Mutations in a nanobody against a Stentor coeruleus glutaredoxin domain-containing protein

The target is a glutaredoxin domain-containing protein from Stentor coeruleus.

Target sequence: MGCQYSGYNNNDEIQTNISEPLIDIIKCQFEEYKVLVYSKSDCEDSQKVKQIFRQNDITFEYFEVDNMNEGPQLLVILQKITSRKNPPFVFIKGKFYGSSKEVKNGFASGELSKALLN

Starting nanobody, numbered sequentially along the chain: EVQLVESGGGLVQAGGSLRLSCAASGSLFNVNIMGWYRQAPGKQRVVVASIFSSGAEIYSNSVKGRFTISRDNAKNTVYLQMNSLKPEDTAVYYCWLWKYGSGDYWGQGTQVTVSS

Here is the predicted structure of the unmutated complex.
Amino acid sequence: MGCQYSGYNNNDEIQTNISEPLIDIIKCQFEEYKVLVYSKSDCEDSQKVKQIFRQNDITFEYFEVDNMNEGPQLLVILQKITSRKNPPFVFIKGKFYGSSKEVKNGFASGELSKALLN
Amino acid sequence: EVQLVESGGGLVQAGGSLRLSCAASGSLFNVNIMGWYRQAPGKQRVVVASIFSSGAEIYSNSVKGRFTISRDNAKNTVYLQMNSLKPEDTAVYYCWLWKYGSGDYWGQGTQVTVSS
Repeated sequence: MGCQYSGYNNNDEIQTNISEPLIDIIKCQFEEYKVLVYSKSDCEDSQKVKQIFRQNDITFEYFEVDNMNEGPQLLVILQKITSRKNPPFVFIKGKFYGSSKEVKNGFASGELSKALLN
Repeated sequence: EVQLVESGGGLVQAGGSLRLSCAASGSLFNVNIMGWYRQAPGKQRVVVASIFSSGAEIYSNSVKGRFTISRDNAKNTVYLQMNSLKPEDTAVYYCWLWKYGSGDYWGQGTQVTVSS
């Protein structure tokens, strides 16, 4: 399931006016890093993803949405783009790869290694 | 409401530098992200760079390494330092601001022309 973000009930008002310029900016961020994780700082699933990457010498960048003033709005955008509710959101080469379940399964199957190389 | 005023545009030779400024005024609480877009003649307006209130910076690939965004939160001003300018950087540059709960605000634009 991913980690819950406790402020989401207040986010319903924000979701009615999704900013296209903001989406464009977030998409630029996806392309800046080979591996990018939007995580939550006290989230077990977020830590599992980071641990898999660290133990396998995979360079990655992360942003902790719960530590950002922009976090609630960023989360709304991420939920729209990915169709997932909770962190972590993992992007590889600018494309949404999955959450902790997909990273774990993709590592075990070798599909994660193929995504990183292509 | 929020008002954005750009300045610093002009004509510069290729390889030169310019510094754009955008001062924000009005109702500025909950301003989370500021940035720059540009529109070249006959093309769509595209992202150049943005900066979050946290200080995180995002650049389009076309300007990365050449342009630097910064902000002065006390003055509610965002800056774009443009180095190693190329003719393809010629465009109207628009200041952009995103405010939590209100949405997008745009400046009127400032012309940057890079001659060979």

All structures and binding changes here are computed predictions, not laboratory measurements.

I58L+Y59F, compared with the starting design as reference, is predicted to reduce affinity for the target. Both positions are in the binder's CDR2. In the reference, I58 rests against target helix residues I25, C28 and Q29, while Y59 only grazes C28 and E32. The mutant has no reliable pose, so contacts cannot show whether the shifted branch of leucine or the missing hydroxyl is responsible.

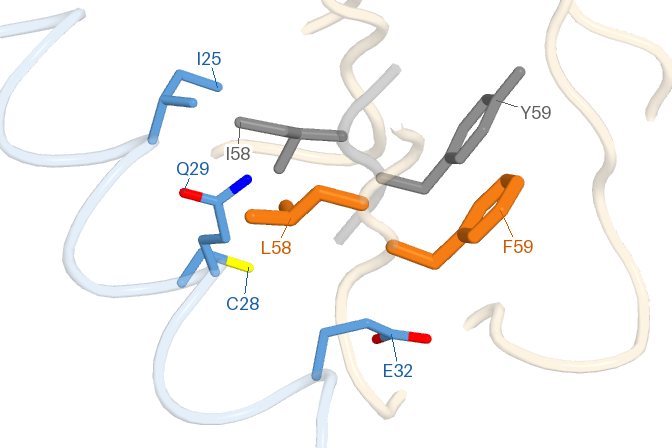
I58L+Y59F near target I25, C28, Q29 and E32, with old side chains in gray, new ones in orange and target residues in blue. The close-ups each come from a single predicted structure, whose polar contacts are dashed; a bond that most other predictions lack is treated as absent in the text.

Per the model, I58L+Y100L probably lowers affinity. It alters the same helix contact and removes the CDR3 ring that lies against target Q73. Again the binder cannot be placed with confidence. Leucine at 58 is common to both mutants and may fit the helix poorly, but each carries another mutation.

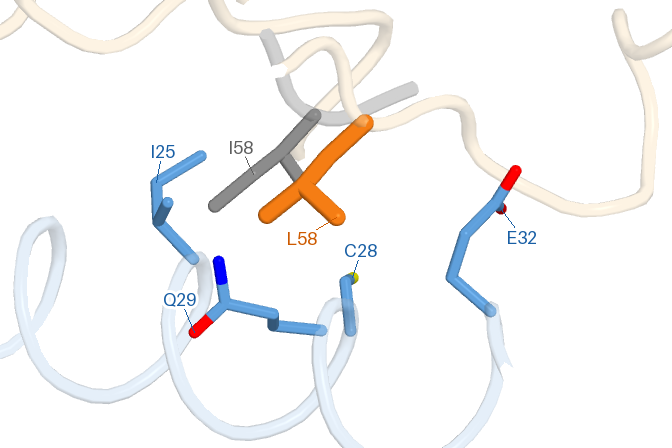
I58L beside target I25, C28, Q29 and E32.

With F52Y+I58V, the binder's predicted hold on the target is tighter. In CDR2, F52 lies against target E70; tyrosine keeps that contact, reaches M68 and Q29, and hydrogen bonds to Q29. The smaller V58 still covers target I25, C28 and Q29, although framework Y37 loses touch with I25. A hydroxyl meeting the glutamine amide is a plausible source of the gain, but valine may contribute too. This mutant becomes the reference.

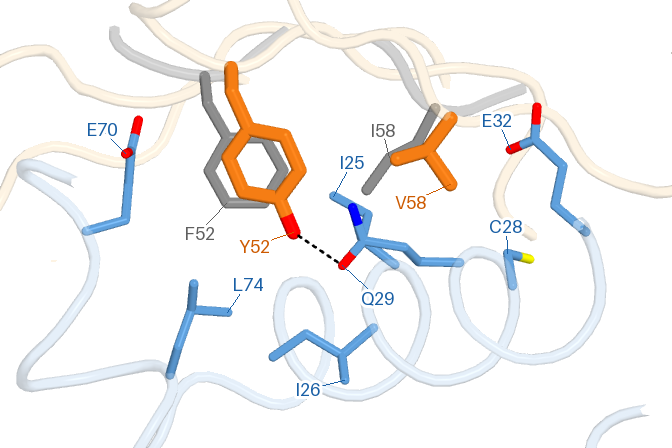
F52Y+I58V among target I25, C28, Q29, E70 and L74.

For V31E+Y59N, we'd expect binding to be stronger than the reference's. In CDR1, V31 has no consistent target contact, and glutamate just brushes target N69 and E70. N59 skims target E32, much as tyrosine did. Elsewhere, binder Y37 regains target I25, W98 reaches E70 and Y100 meets P72, while binder N32 leaves E70. The mutated residues touch too little to explain the gain, which may come from a small resettling of the loops. Both mutations are carried forward.

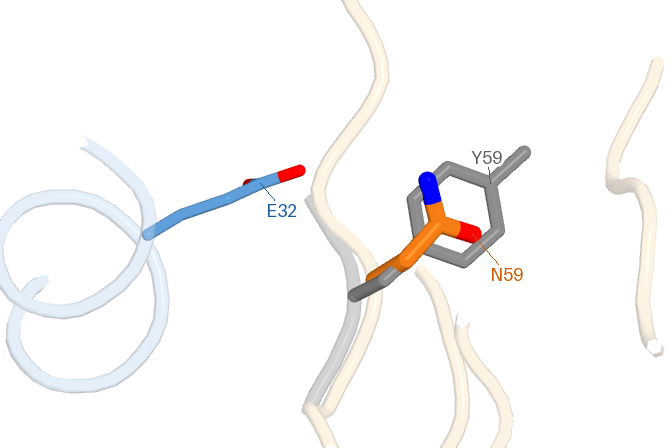
Y59N beside target E32.

After I33L+S50F, the predicted affinity is lower. CDR1's I33 contacts target L22, I25 and E70, with a backbone hydrogen bond to E70; leucine loses both L22 and that bond. In CDR2, F50 extends serine's contact with target I25 to C28, but binder V58 loses both residues and Y37 shifts from I25 to D24. The ring seems to displace its neighbors from the helix. The reference stands.

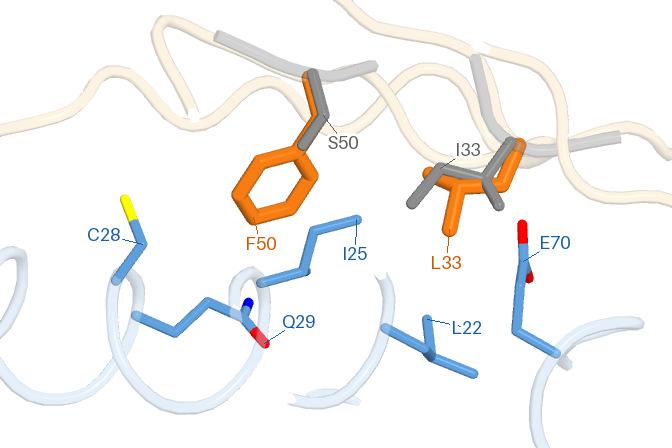
I33L+S50F near target L22, I25, C28 and E70.

I33S+N59T is predicted to enhance affinity over the reference. Binder S33 gives up target L22 and I25 but keeps the backbone bond to E70 and adds a side-chain hydrogen bond to it. T59 remains marginal, near target E32. Binder E31 now bonds through its backbone to target N69, S53 switches from the N69 side chain to its backbone, and Y52 picks up I25 as Y37 loses it. A small hydroxyl plausibly suits the target's glutamate better than a hydrocarbon does, though T59 may share the credit. This is the new reference.

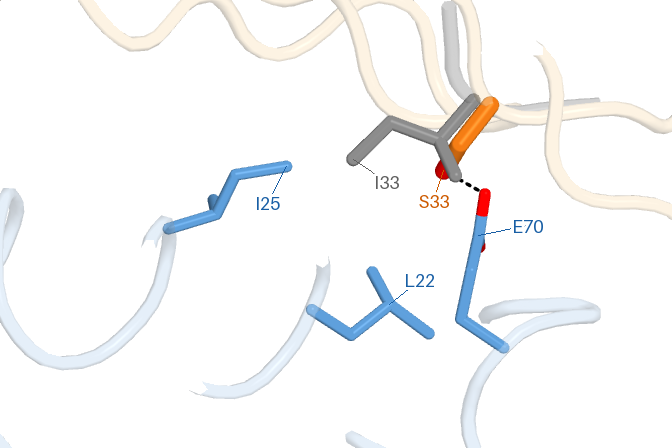
I33S near target L22, I25 and E70.

The model suggests that S50R+S53T sharply lowers affinity. Binder S50 sits against target I25, and CDR2's S53 hydrogen bonds to E70 and the backbone of N69. No dependable pose emerges for the mutant. Arginine would bring bulk and charge to a hydrophobic residue, and threonine's extra methyl could crowd the closely bonded serine site. Neither is kept.

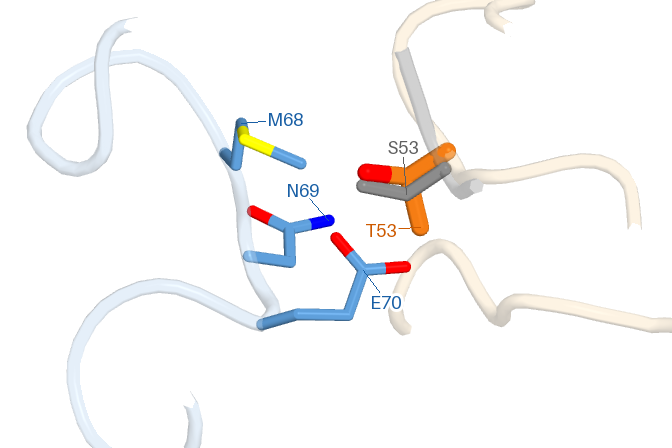
S53T laid onto the reference pose, beside target M68, N69 and E70.

S33Y+S53K leaves the modelled hold on the target far looser. Both binder serines hydrogen bond to target E70 in the reference, and the mutant's placement is uncertain. Lysine might seem a natural partner for glutamate, but these positions probably need short side chains that let the binder's backbone approach closely. Both serines stay.

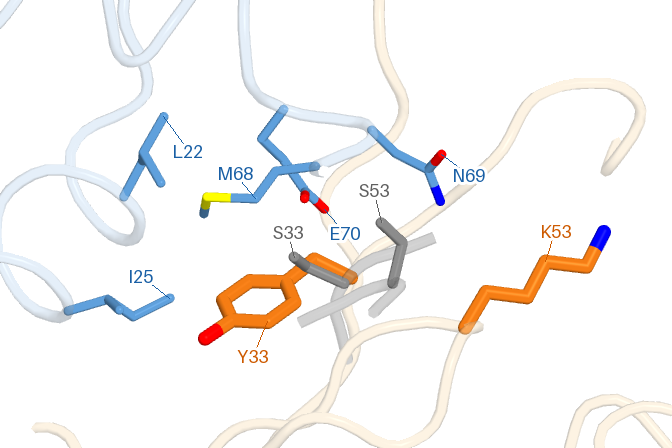
S33Y+S53K near target L22, I25, M68, N69 and E70.

We'd expect S50D+V58A to bind much more weakly than the reference. Binder S50 and V58 both touch target I25, and V58 also covers C28 and Q29. Without a trustworthy pose the explanation is tentative: aspartate would put a charge against hydrophobic surface, while alanine would leave less side chain to cover it. The reference is unchanged.

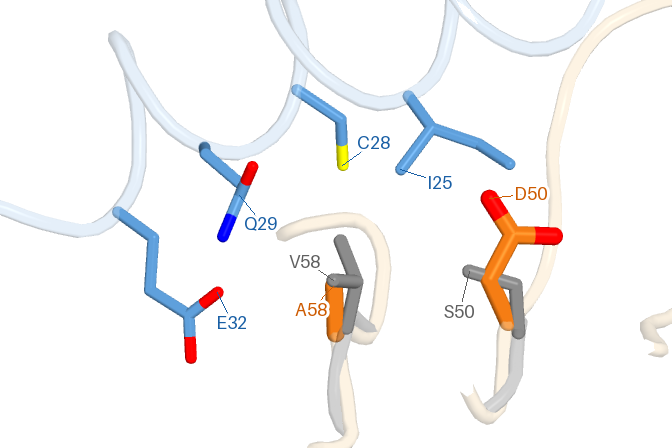
S50D+V58A laid onto the reference pose, near target I25, C28, Q29 and E32.

Following A56T+W96L, the computed affinity is lower. CDR2's position 56 touches target F63 as either alanine or threonine. CDR3's W96 spans target P21, L22 and I25, whereas leucine reaches only P21. Binder Y37 trades its bond to the P21 backbone for one to D24, Y52 loses L74, and S53 moves from the backbone of N69 to its side chain. Losing the broad indole over this hydrophobic patch is the likelier cause, though it is not isolated. Neither mutation is retained.

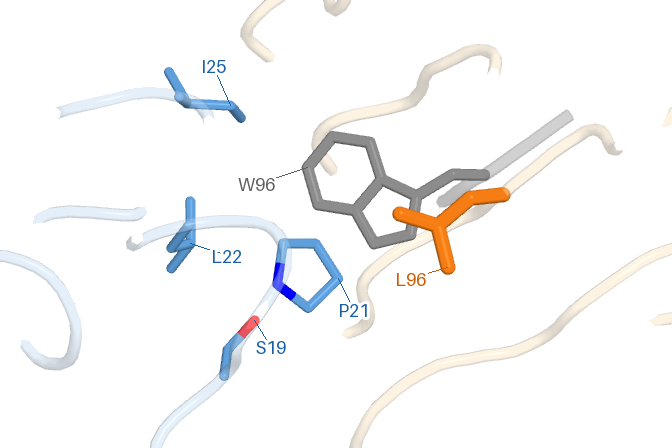
W96L near target S19, P21, L22 and I25.

Relative to the reference, V58L+Y100K is predicted to reduce affinity. Binder L58 keeps valine's contacts and adds target E32, while K100 abandons tyrosine's contact with P72 for N69. Binder Y52 gains target F63 and W98 gains N69, but S53 loses its bond to the N69 backbone. The added contacts evidently do not compensate, perhaps because a ring against proline and a well-placed hydrogen bond are worth more. The mutant is set aside.

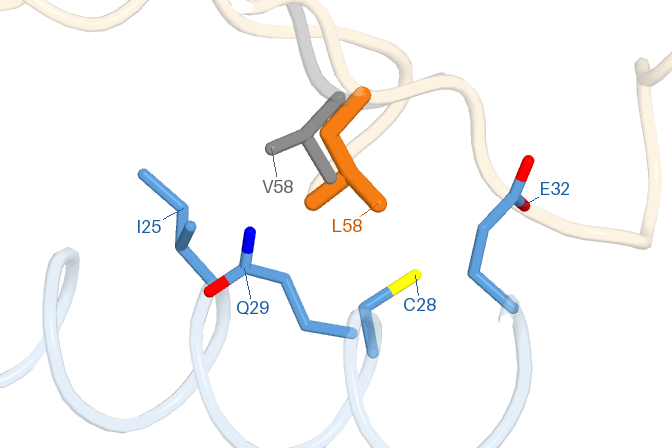
V58L beside target I25, C28, Q29 and E32.

According to the model, Y52F+V58I probably lowers affinity. This restores the starting residues at both positions. Binder F52 keeps target I25, M68 and E70 but loses L74 and all contact with Q29, including the hydrogen bond. I58 touches the same residues as valine, and S53 loses its bond to the backbone of target N69. The pattern points toward the tyrosine hydroxyl without ruling out an effect at 58. Y52 and V58 remain.

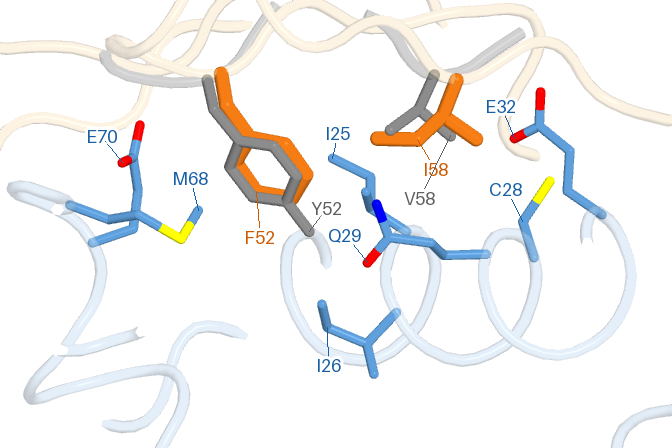
Y52F+V58I among target I25, C28, Q29, M68 and E70.

With E31V+Y52F, the predicted hold is much looser. Binder V31 has no lasting contact, so the backbone bond to target N69 disappears, and S53 no longer nestles against N69. F52 again loses target Q29 and L74; its new contact with L22 and a backbone bond from binder T59 to target E32 do not make up the deficit. The drop exceeds that of Y52F+V58I, suggesting that glutamate at 31 helps position CDR1. The reference keeps its place.

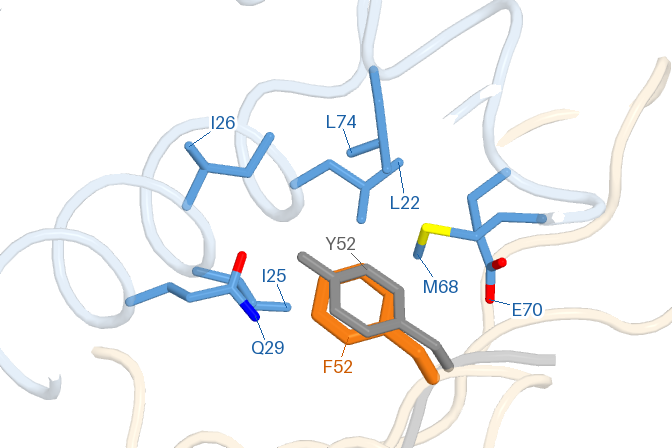
Y52F near target L22, I25, Q29, M68, E70 and L74.

For T59P+D104L, expected binding is far weaker than the reference's. Binder T59 hardly meets target E32, but CDR3's D104 hydrogen bonds to S19 and lies against S19 and P21. The model finds no convincing pose. Leucine cannot make that side-chain bond, and proline removes a backbone NH and could distort the end of CDR2, so either may be responsible. Both are dropped.

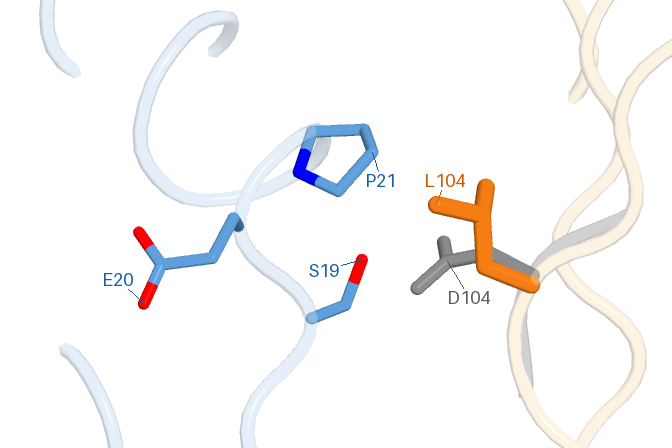
D104L laid onto the reference pose, beside target S19, E20 and P21.

After S53Y+A56V, the modelled affinity is lower. Binder Y53 retains only its backbone bond to target E70, losing serine's side-chain bonds to N69 and E70, while V56 still touches F63. Binder E31 and S33 also lose their backbone bonds to N69 and E70 respectively, and Y52 leaves I25. A large ring at 53 probably pries both loops from this part of the target. The reference holds.

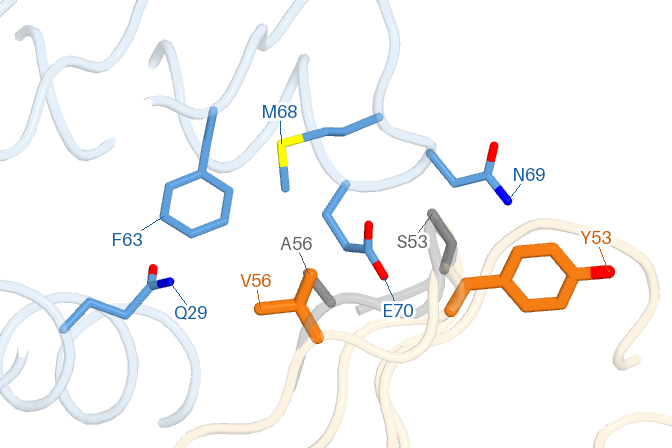
S53Y+A56V near target Q29, F63, M68, N69 and E70.

S50T+D104E, set against the reference, is predicted to reduce affinity. Binder T50 still touches target I25, and E104 keeps the hydrogen bond to S19 and the contact with P21, losing only close packing against S19. These small differences do not clearly explain the decline, although each mutation adds a carbon where space may be limited. Neither is adopted.

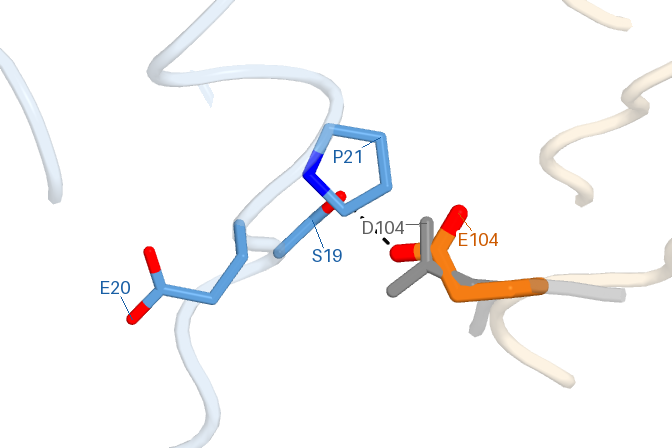
D104E beside target S19, E20 and P21.

Per the model, S33D+Y52D probably lowers affinity by a wide margin. Binder S33 bonds to target E70, and Y52 stretches across I25, Q29, M68, E70 and L74. The mutant yields no credible pose. Two new carboxylates near E70 would be expected to repel it, and aspartate cannot cover the surface that tyrosine does. The reference is retained.

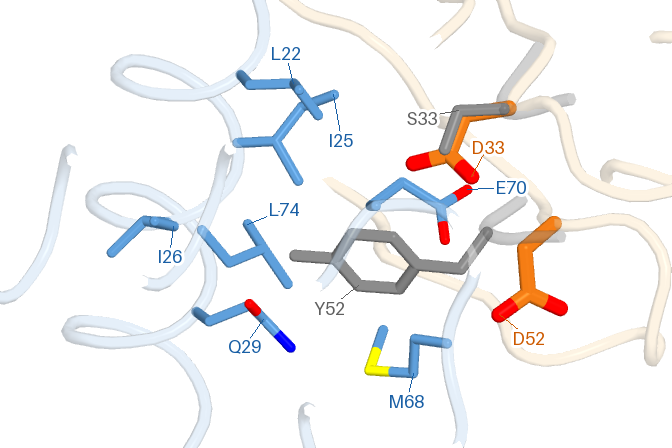
S33D+Y52D laid onto the reference pose, near target I25, Q29, M68, E70 and L74.

The best design overall is the reference established by I33S+N59T, which differs from the start by V31E+I33S+F52Y+I58V+Y59T. It has a confidently modelled interface and is predicted to bind far more strongly than the starting nanobody.

Final sequence: EVQLVESGGGLVQAGGSLRLSCAASGSLFNENSMGWYRQAPGKQRVVVASIYSSGAEVTSNSVKGRFTISRDNAKNTVYLQMNSLKPEDTAVYYCWLWKYGSGDYWGQGTQVTVSS

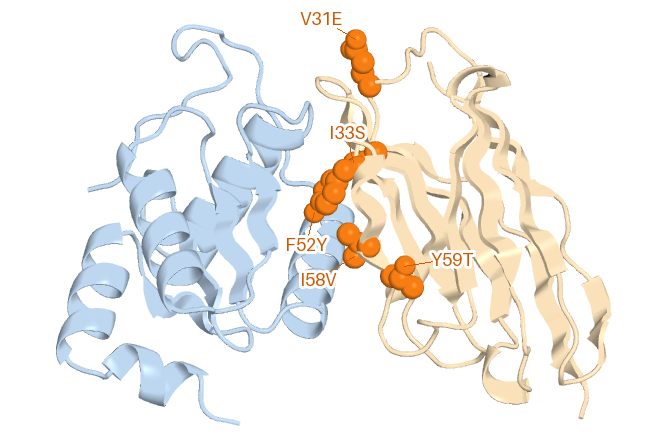
The whole final complex, with the target in pale blue, the binder in pale orange and side chains that differ from the start as orange spheres.

The predictions favor a binder that covers the target's helix from P21 to E32 with hydrophobic side chains and meets N69 and E70 with short hydrogen-bonding groups. On the helix, binder W96 spans P21, L22 and I25, with a small serine at 50 beside I25 and a compact valine at 58 over I25, C28 and Q29. Framework Y37 and W106 lie against target P21, and K64 forms a salt bridge with E32, though these three were never varied. Tyrosine at 52 links the two surfaces, bonding to target Q29 while reaching M68, E70 and L74. Around N69 and E70, the favored binder residues are serines at 33 and 53, supported by glutamate at 31. At the edges, binder D104 bonds to target S19, A56 meets F63, Y100 meets P72, and the unvaried W98 touches L22, E70 and Q73.

Because the mutations came in pairs, preferences at single positions remain inferences. The predictions argue against anything larger than serine at binder positions 50 and 53, bulky or acidic residues at 33, leucine or alanine at 58, and proline at 59. They also discourage removing the rings at 96 and 100, losing the hydroxyl at 52, or replacing the aspartate at 104, even with glutamate.